# Tuning a minibinder against holo-[acyl-carrier-protein] synthase

The target was holo-[acyl-carrier-protein] synthase from Clostridia, and the starting design was a 76-residue minibinder. All structures and binding effects described here were inferred by computation, not observed in experiments.

Target sequence: MIKGLGCDVCAISRMQKALEDSRFTDRFFTEYERGYIGARKNAAQTAAGIFAAKEAFVKALGTGFGPLGTRDIGIRHNEKGAPYYETTEKMLSAMAEAGAIRALLSVSHDGDTAMAVCILDDGA

Starting design: GSNMVFKGKLSKKEAEKAAKEVEKASELDLLKGLRSLAKNGDPSPAEAMLMAKIVQKLEKDDPNAHKKILKYLNEH

Computed backbone of the complex, before any changes:
Amino acid sequence: MIKGLGCDVCAISRMQKALEDSRFTDRFFTEYERGYIGARKNAAQTAAGIFAAKEAFVKALGTGFGPLGTRDIGIRHNEKGAPYYETTEKMLSAMAEAGAIRALLSVSHDGDTAMAVCILDDGA
Amino acid sequence: GSNMVFKGKLSKKEAEKAAKEVEKASELDLLKGLRSLAKNGDPSPAEAMLMAKIVQKLEKDDPNAHKKILKYLNEH
């Protein structure tokens, strides 16, 4: 059964400006994510998608970040470039409180907008 | 009434067409559409865009829509 649903949008142009501030990027993104973003031709679009994905996860939980920091929510990309959650023990703990064992992610871009959807489910 | 109930995966064109109808759709039709998209699983980027537009519309109309969405998705 679906135990949570969250979505978020992020303006790519706003993210492009935010990436100029190392205090923001150090606080919000993991070291892995910063390396990944820096290697992309479209860094702002990639970062906006990662930002939206973290916000979507928190919205799907229904609790805000709580004990989770933004760097506790890891976003990775598979060989095809599709994003997914790298579910850590902290994430699994928060998901379990919602009754979920799986977090699904989809990210899309249209014009200046990156958007993400997170679905939490119990695997049934 | 709107026809926001989807029998299967949506093509990019189908998702874009449905997205244009979100602002006109009733709350019930939006909830039905959202459930269909979520239950079809593994949403494509176009389906994710449609889901996001539906959720944004529901939240704009009701600040507590998140609880209503979860309740509806978990009813059979």
């Amino acid at each position: 059964m679906i135990k949570g649903l969250g979505c978020d949008v992020c303006a790519i142009s706003r993210m492009q400006k935010a990436l100029e501030d190392s205090r923001f990027t150090d606080r919000f993104f993991t070291e892995y994510e910063r390396g990944y973003i820096g290697a992309r031709k479209n860094a702002a679009q990639t970062a906006a998608g990662i930002f939206a994905a973290k916000e979507a996860f928190v919205k799907a939980l229904g609790t805000g970040f709580g004990p989770l920091g933004t760097r506790d929510i890891g976003i990775r990309h598979n060989e095809k470039g599709a994003p997914y959650y790298e579910t850590t023990e902290k994430m699994l703990s928060a998901m379990a409180e919602a009754g979920a064992i799986r977090a699904l992610l989809s990210v899309s871009h249209d014009g200046d907008t990156a958007m993400a959807v997170c679905i939490l489910d119990d695997g049934a | 009434g709107s026809n926001m109930v989807f029998k299967g995966k949506l093509s990019k064109k189908e998702a874009e067409k449905a997205a244009k109808e979100v602002e006109k759709a009733s709350e019930l039709d939006l909830l039905k559409g959202l459930r269909s998209l979520a239950k079809n699983g593994d949403p494509s980027p176009a389906e994710a865009m449609l889901m996001a537009k539906i959720v944004q519309k529901l939240e704009k109309d009701d600040p507590n829509a998140h609880k209503k969405i979860l309740k509806y998705l978990n009813e059979h």

The binder laid its third helix across the target's strands, with Pro45, Ala48, Met49, Met51, Ala52 and Val55 covering a surface that included the target's Cys7, Ser108, Met115 and Val117. Binder Pro43, in the preceding loop, and Pro45 made backbone hydrogen bonds to target Ser106 and Ser108, respectively. The fourth helix met the target's N-terminal stretch, and the second contributed Leu34 against target Leu5.

## Round 1: alanine 38 to glutamate

This mutation weakened predicted binding. Ala38, in the binder's second helix, had grazed target Ile2 and Ile119, and the variant could not be placed reliably on the target. A charge was probably costly beside those hydrocarbon side chains.

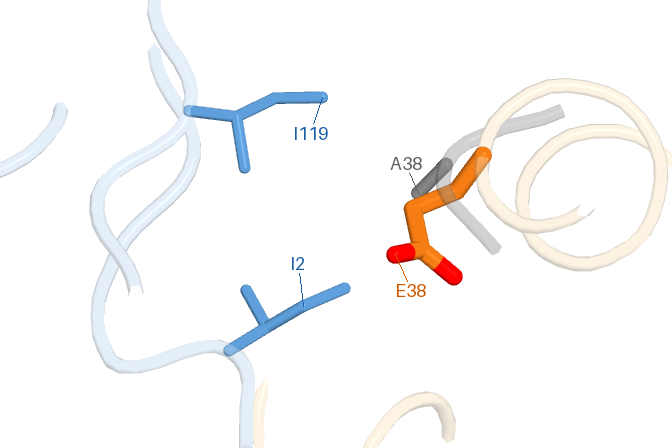
Alanine 38 (gray) to glutamate (orange), with target Ile2 and Ile119 (blue). These views use one predicted model apiece and draw its polar contacts as dashes; the text goes by what most predictions agree on, which may be fewer bonds.

## Round 2: glutamine 56 to leucine and isoleucine 69 to leucine

Predicted binding was weaker for the pair. Binder Gln56, in the third helix, had brushed target Val9, while Ile69, in the fourth, had brushed target Leu5. The variant had no dependable binding mode, and such faint contacts did not explain why.

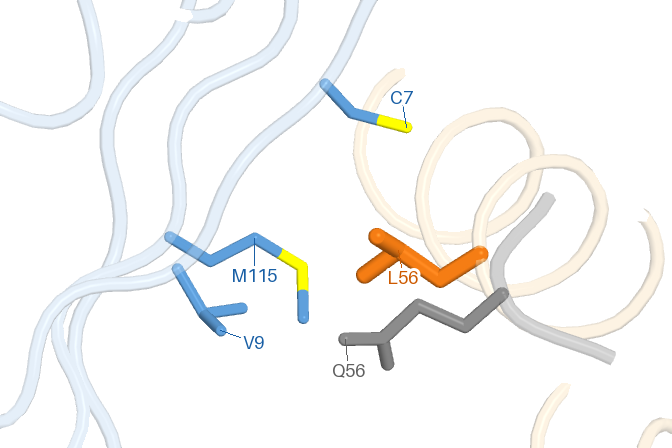
Glutamine 56 to leucine, with target Cys7, Val9 and Met115.

## Round 3: leucine 73 to valine

Predicted binding was essentially unchanged. The shorter side chain in the fourth helix traded target Leu5 for Ile2, and binder Leu70 gained contact with target Lys3. One hydrophobic contact apparently compensated for another. The starting design remained the running best.

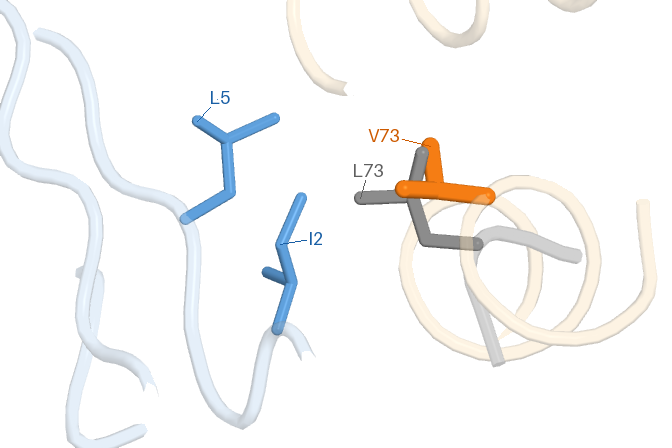
Leucine 73 to valine, with target Ile2 and Leu5.

## Round 4: alanine 48 to arginine and alanine 52 to valine

Together these gave weaker predicted binding. In the third helix, Ala48 had rested on target Ser106 and Val117, and Ala52 on target Cys7. No convincing complex emerged. Burying a long, charged arginine may have been difficult, but neither mutation was tested alone.

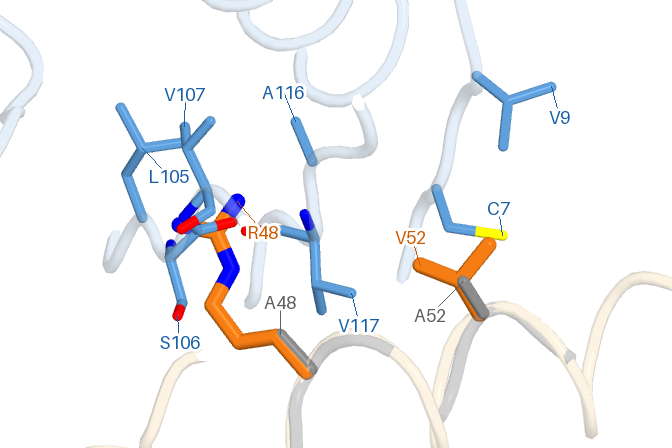
Alanine 48 to arginine and alanine 52 to valine, laid onto the earlier design's pose, with target Cys7, Ser106 and Val117.

## Round 5: alanine 52 to leucine

Binding was predicted to weaken. Replacing the methyl group that met target Cys7 left the binder's placement uncertain. Leucine's branched shape may have fitted poorly, even though its hydrophobic character seemed compatible.

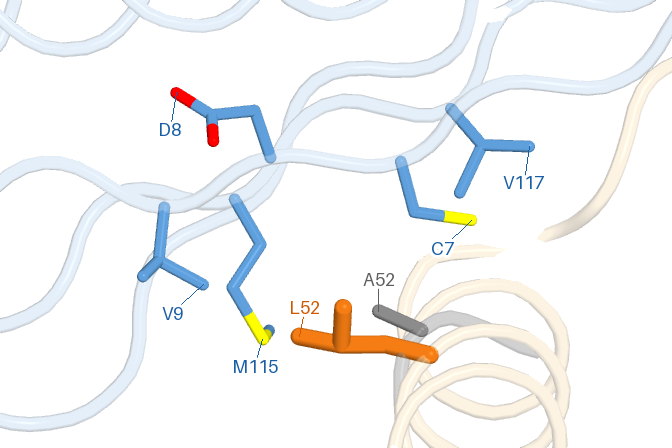
Alanine 52 to leucine, with target Cys7, Val9 and Met115.

## Round 6: methionine 51 to tyrosine and histidine 66 to tyrosine

The two tyrosines weakened predicted binding. Binder Met51 had nestled against target Val117 and Ile119, while His66, in the fourth helix, had skimmed target Leu5, Lys59, Ala60 and Gly62. The variant found no reliable pose. Either rigid ring could have been hard to accommodate.

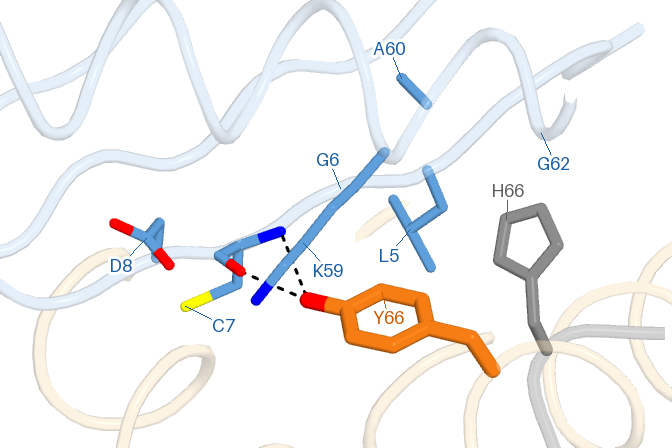
Histidine 66 to tyrosine, with target Leu5, Lys59, Ala60 and Gly62.

## Round 7: alanine 38 to valine

Predicted binding grew stronger, making this the running best. Like alanine, Val38 only grazed target Ile2 and Ile119. Elsewhere, binder Leu70 gained packing on target Lys3, and Asn74 on target Ile2. Binder Pro43 and Pro45 lost their backbone hydrogen bonds, and Pro43 left target Ile119.

Valine plausibly suited the nonpolar surroundings better than glutamate had, but these mixed changes did not clearly explain its advantage over alanine.

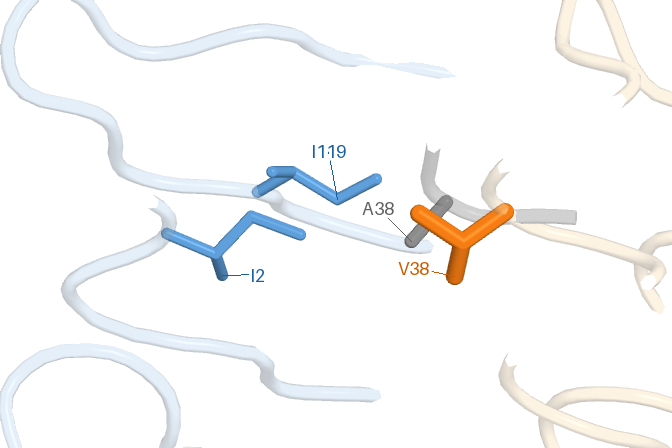
Alanine 38 to valine, with target Ile2 and Ile119.

## Round 8: asparagine 74 to phenylalanine

Predicted binding became much weaker. Asn74, near the binder's C-terminus, had lain against target Met1 and Ile2 and hydrogen-bonded to the Ile2 backbone. Phenylalanine's side chain cannot make that bond, which may be why no credible pose remained.

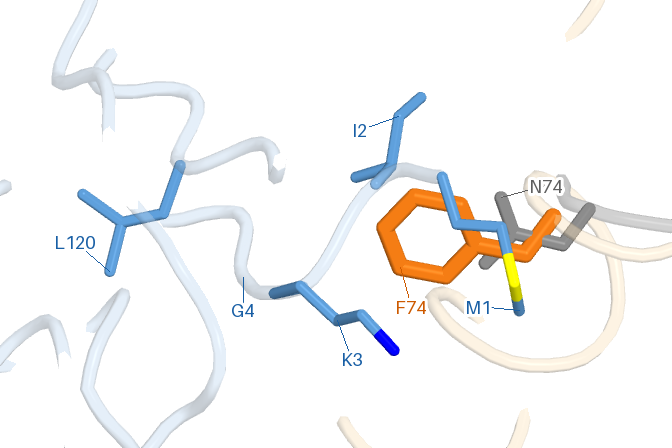
Asparagine 74 to phenylalanine, laid onto the earlier design's pose, with target Met1 and Ile2.

## Round 9: histidine 66 to serine

The result was weaker predicted binding. Binder His66 had lightly touched target Gly4, Leu5, Lys59, Ala60 and Gly62, whereas serine kept no consistent contact. It was probably too short to span the gap.

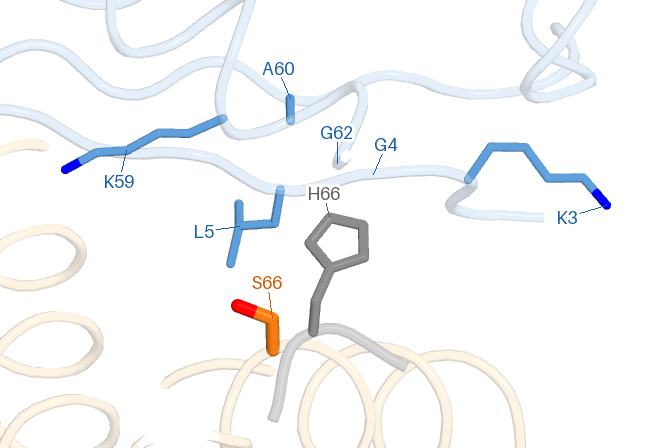
Histidine 66 to serine, with target Gly4, Leu5, Lys59, Ala60 and Gly62.

## Round 10: methionine 51 to glutamate and alanine 52 to arginine

This combination was weaker in predicted binding. In the running best, Met51 lay on target Val117, and Ala52 just reached target Cys7 and Val9. The variant's placement was unresolved. Charges facing this largely nonpolar surface would probably shed water without finding partners, though their separate effects were unknown.

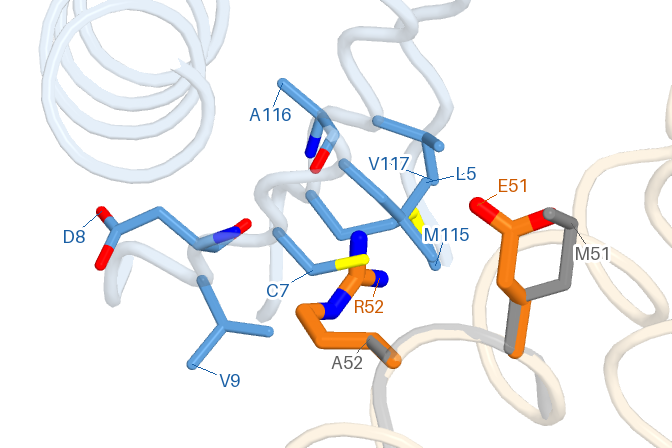
Methionine 51 to glutamate and alanine 52 to arginine, laid onto the earlier design's pose, with target Cys7, Val9 and Val117.

## Round 11: asparagine 74 to leucine

Predicted binding weakened sharply, and the complex could no longer be modelled with confidence. Leucine is close to asparagine in size but lacks the amide that bonded to the target's Ile2 backbone. Taken with phenylalanine, this suggested that the position needed hydrogen bonding more than hydrophobic bulk.

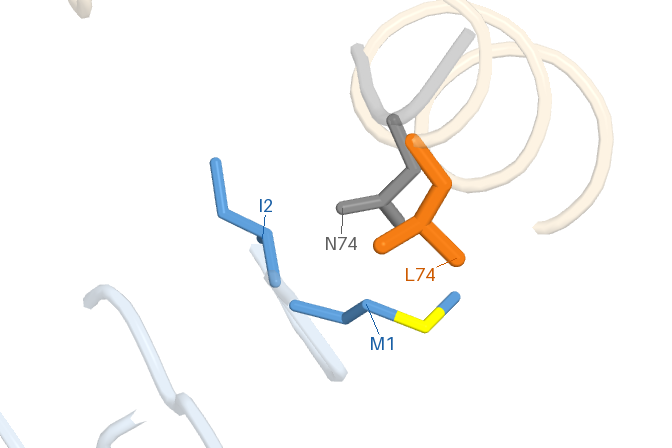
Asparagine 74 to leucine, with target Met1 and Ile2.

## Round 12: proline 43 to tryptophan and valine 55 to leucine

The pair strengthened predicted binding and joined Val38 in the running best. Pro43, in the binder's loop, had been only brushing target Ser106, but tryptophan spread across Ser106, Val117 and Ile119. Leu55 kept valine's contacts with target Leu5 and Cys7. The broad indole ring offered a plausible explanation by covering nonpolar surface, although leucine may also have contributed.

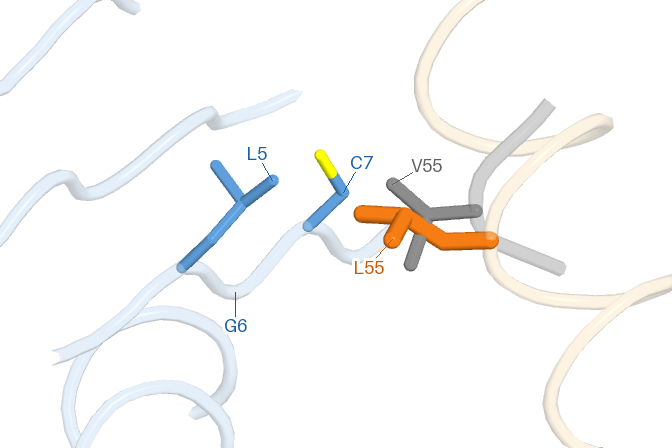
Valine 55 to leucine, with target Leu5, Gly6 and Cys7.

## Round 13: leucine 34 to valine and methionine 51 to phenylalanine

Here predicted binding was weaker. Shortening binder residue 34 loosened its contact with target Leu5, while Phe51 reached Leu5 and retained target Val117. Binder Ala52 settled onto target Cys7, and His66 exchanged packing on target Ala60 for a hydrogen bond to its backbone. The gains may not have repaid the lost packing, but the mutations could not be judged separately.

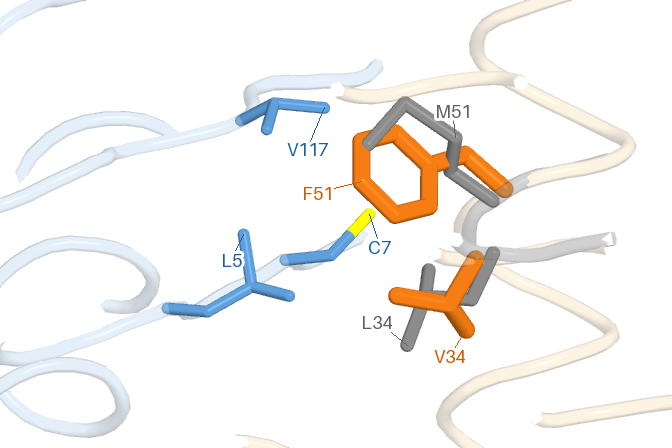
Methionine 51 to phenylalanine and leucine 34 to valine, with target Leu5, Cys7 and Val117.

## Round 14: proline 45 to glutamate and asparagine 74 to glutamine

These mutations led to weaker predicted binding. In the third helix, Glu45 kept proline's contact with target Ser108 and replaced packing on target His109 with hydrogen bonds to its backbone and side chain. Gln74 preserved the Met1 contact and the bond to the Ile2 backbone.

Binder Val38 packed more closely on target Ile2 and Ile119, but Leu34 lost target Leu5, and Trp43 traded target Val117 for Leu104. The new hydrogen bonds may not have offset this rearrangement.

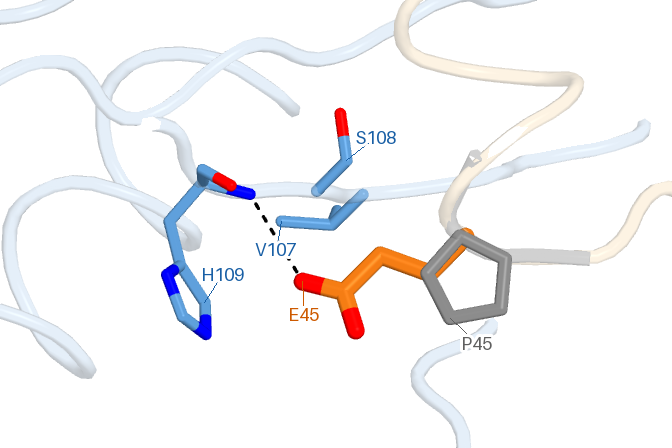
Proline 45 to glutamate, with the old binder laid onto the new pose beside target Val107, Ser108 and His109.

## Round 15: alanine 52 to histidine and histidine 66 to arginine

Predicted binding was much stronger, and both mutations entered the running best. Where Ala52 had skimmed target Cys7 and Val9, histidine packed against Val9. His66 had rested on target Ala60 and Gly62; arginine kept Gly62 and hydrogen-bonded to the backbones of target Lys3, Ala60 and Leu61. Binder Leu70 also gained target Ile2, and binder Glu16 no longer sat near the like charge of target Asp110.

Arginine's reach and hydrogen-bond donors probably suited this backbone-rich site, while histidine's flat ring may have fitted where leucine had not. Neither could be credited alone.

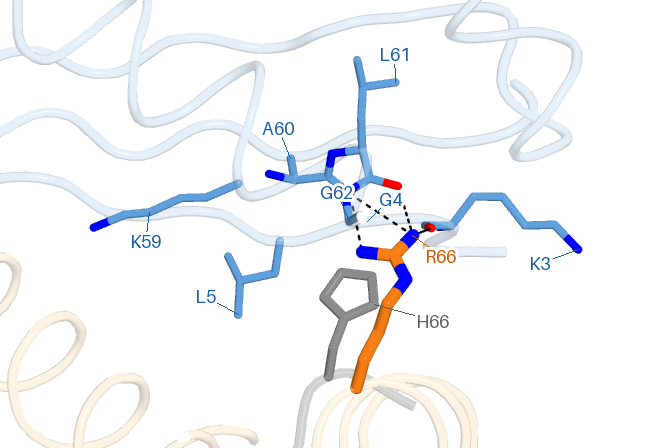
Histidine 66 to arginine, with target Lys3, Ala60, Leu61 and Gly62.

## Round 16: leucine 70 to valine

This substitution weakened predicted binding. Leu70, in the fourth helix, had covered target Ile2, Lys3 and Gly4, but valine retained only Lys3. The shorter side chain presumably lacked the reach.

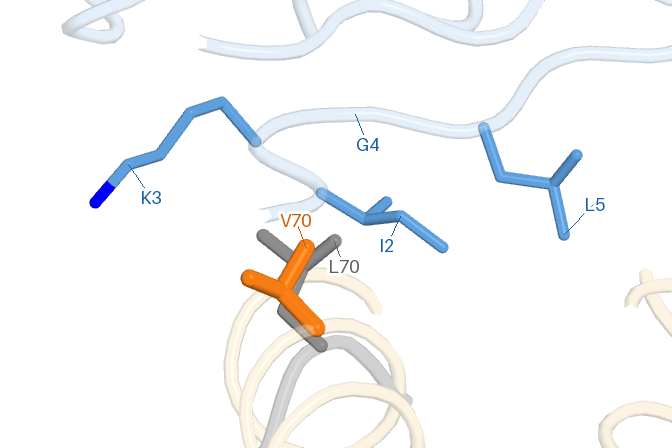
Leucine 70 to valine, with target Ile2, Lys3 and Gly4.

## The final design

The best design overall came from round 15 and carried Val38, Trp43, His52, Leu55 and Arg66. Its predicted binding was much stronger than the starting design's, and its confidently modelled interface included a salt bridge from binder Lys12 to target Asp110.

Final design: GSNMVFKGKLSKKEAEKAAKEVEKASELDLLKGLRSLVKNGDWSPAEAMLMHKILQKLEKDDPNARKKILKYLNEH

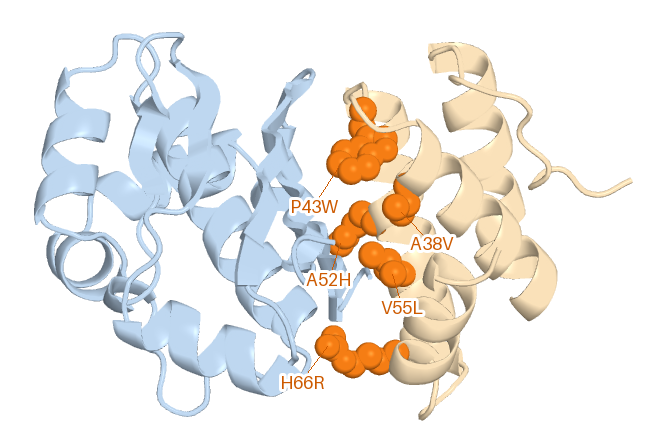
The final complex, with the target pale blue, the binder pale orange and the mutated side chains as orange spheres.

## What this target wants from a binder

The predictions favored nonpolar cover over the target's strands: binder Trp43 on Ser106, Val117 and Ile119, Met51 on Cys7 and Val117, and Leu34 and Leu55 on Leu5. Binder Pro45, Ala48 and Met49 extended that cover, with His52 against target Val9, Val38 at the edge and Leu70 along the target's N-terminal stretch. Position 73 tolerated leucine or valine.

Against exposed target backbone, they favored polar side chains: binder Asn74 for Ile2, and the long Arg66 for Lys3, Ala60 and Leu61. Trp43, Leu55, His52 and Arg66 were supported only as members of pairs.

The predictions argued against hydrophobic replacements at binder position 74, shortening at 66 or 70, glutamate at 38 and leucine at 52. Charges at 48, 51 and 52 were also disfavored, though only in combinations.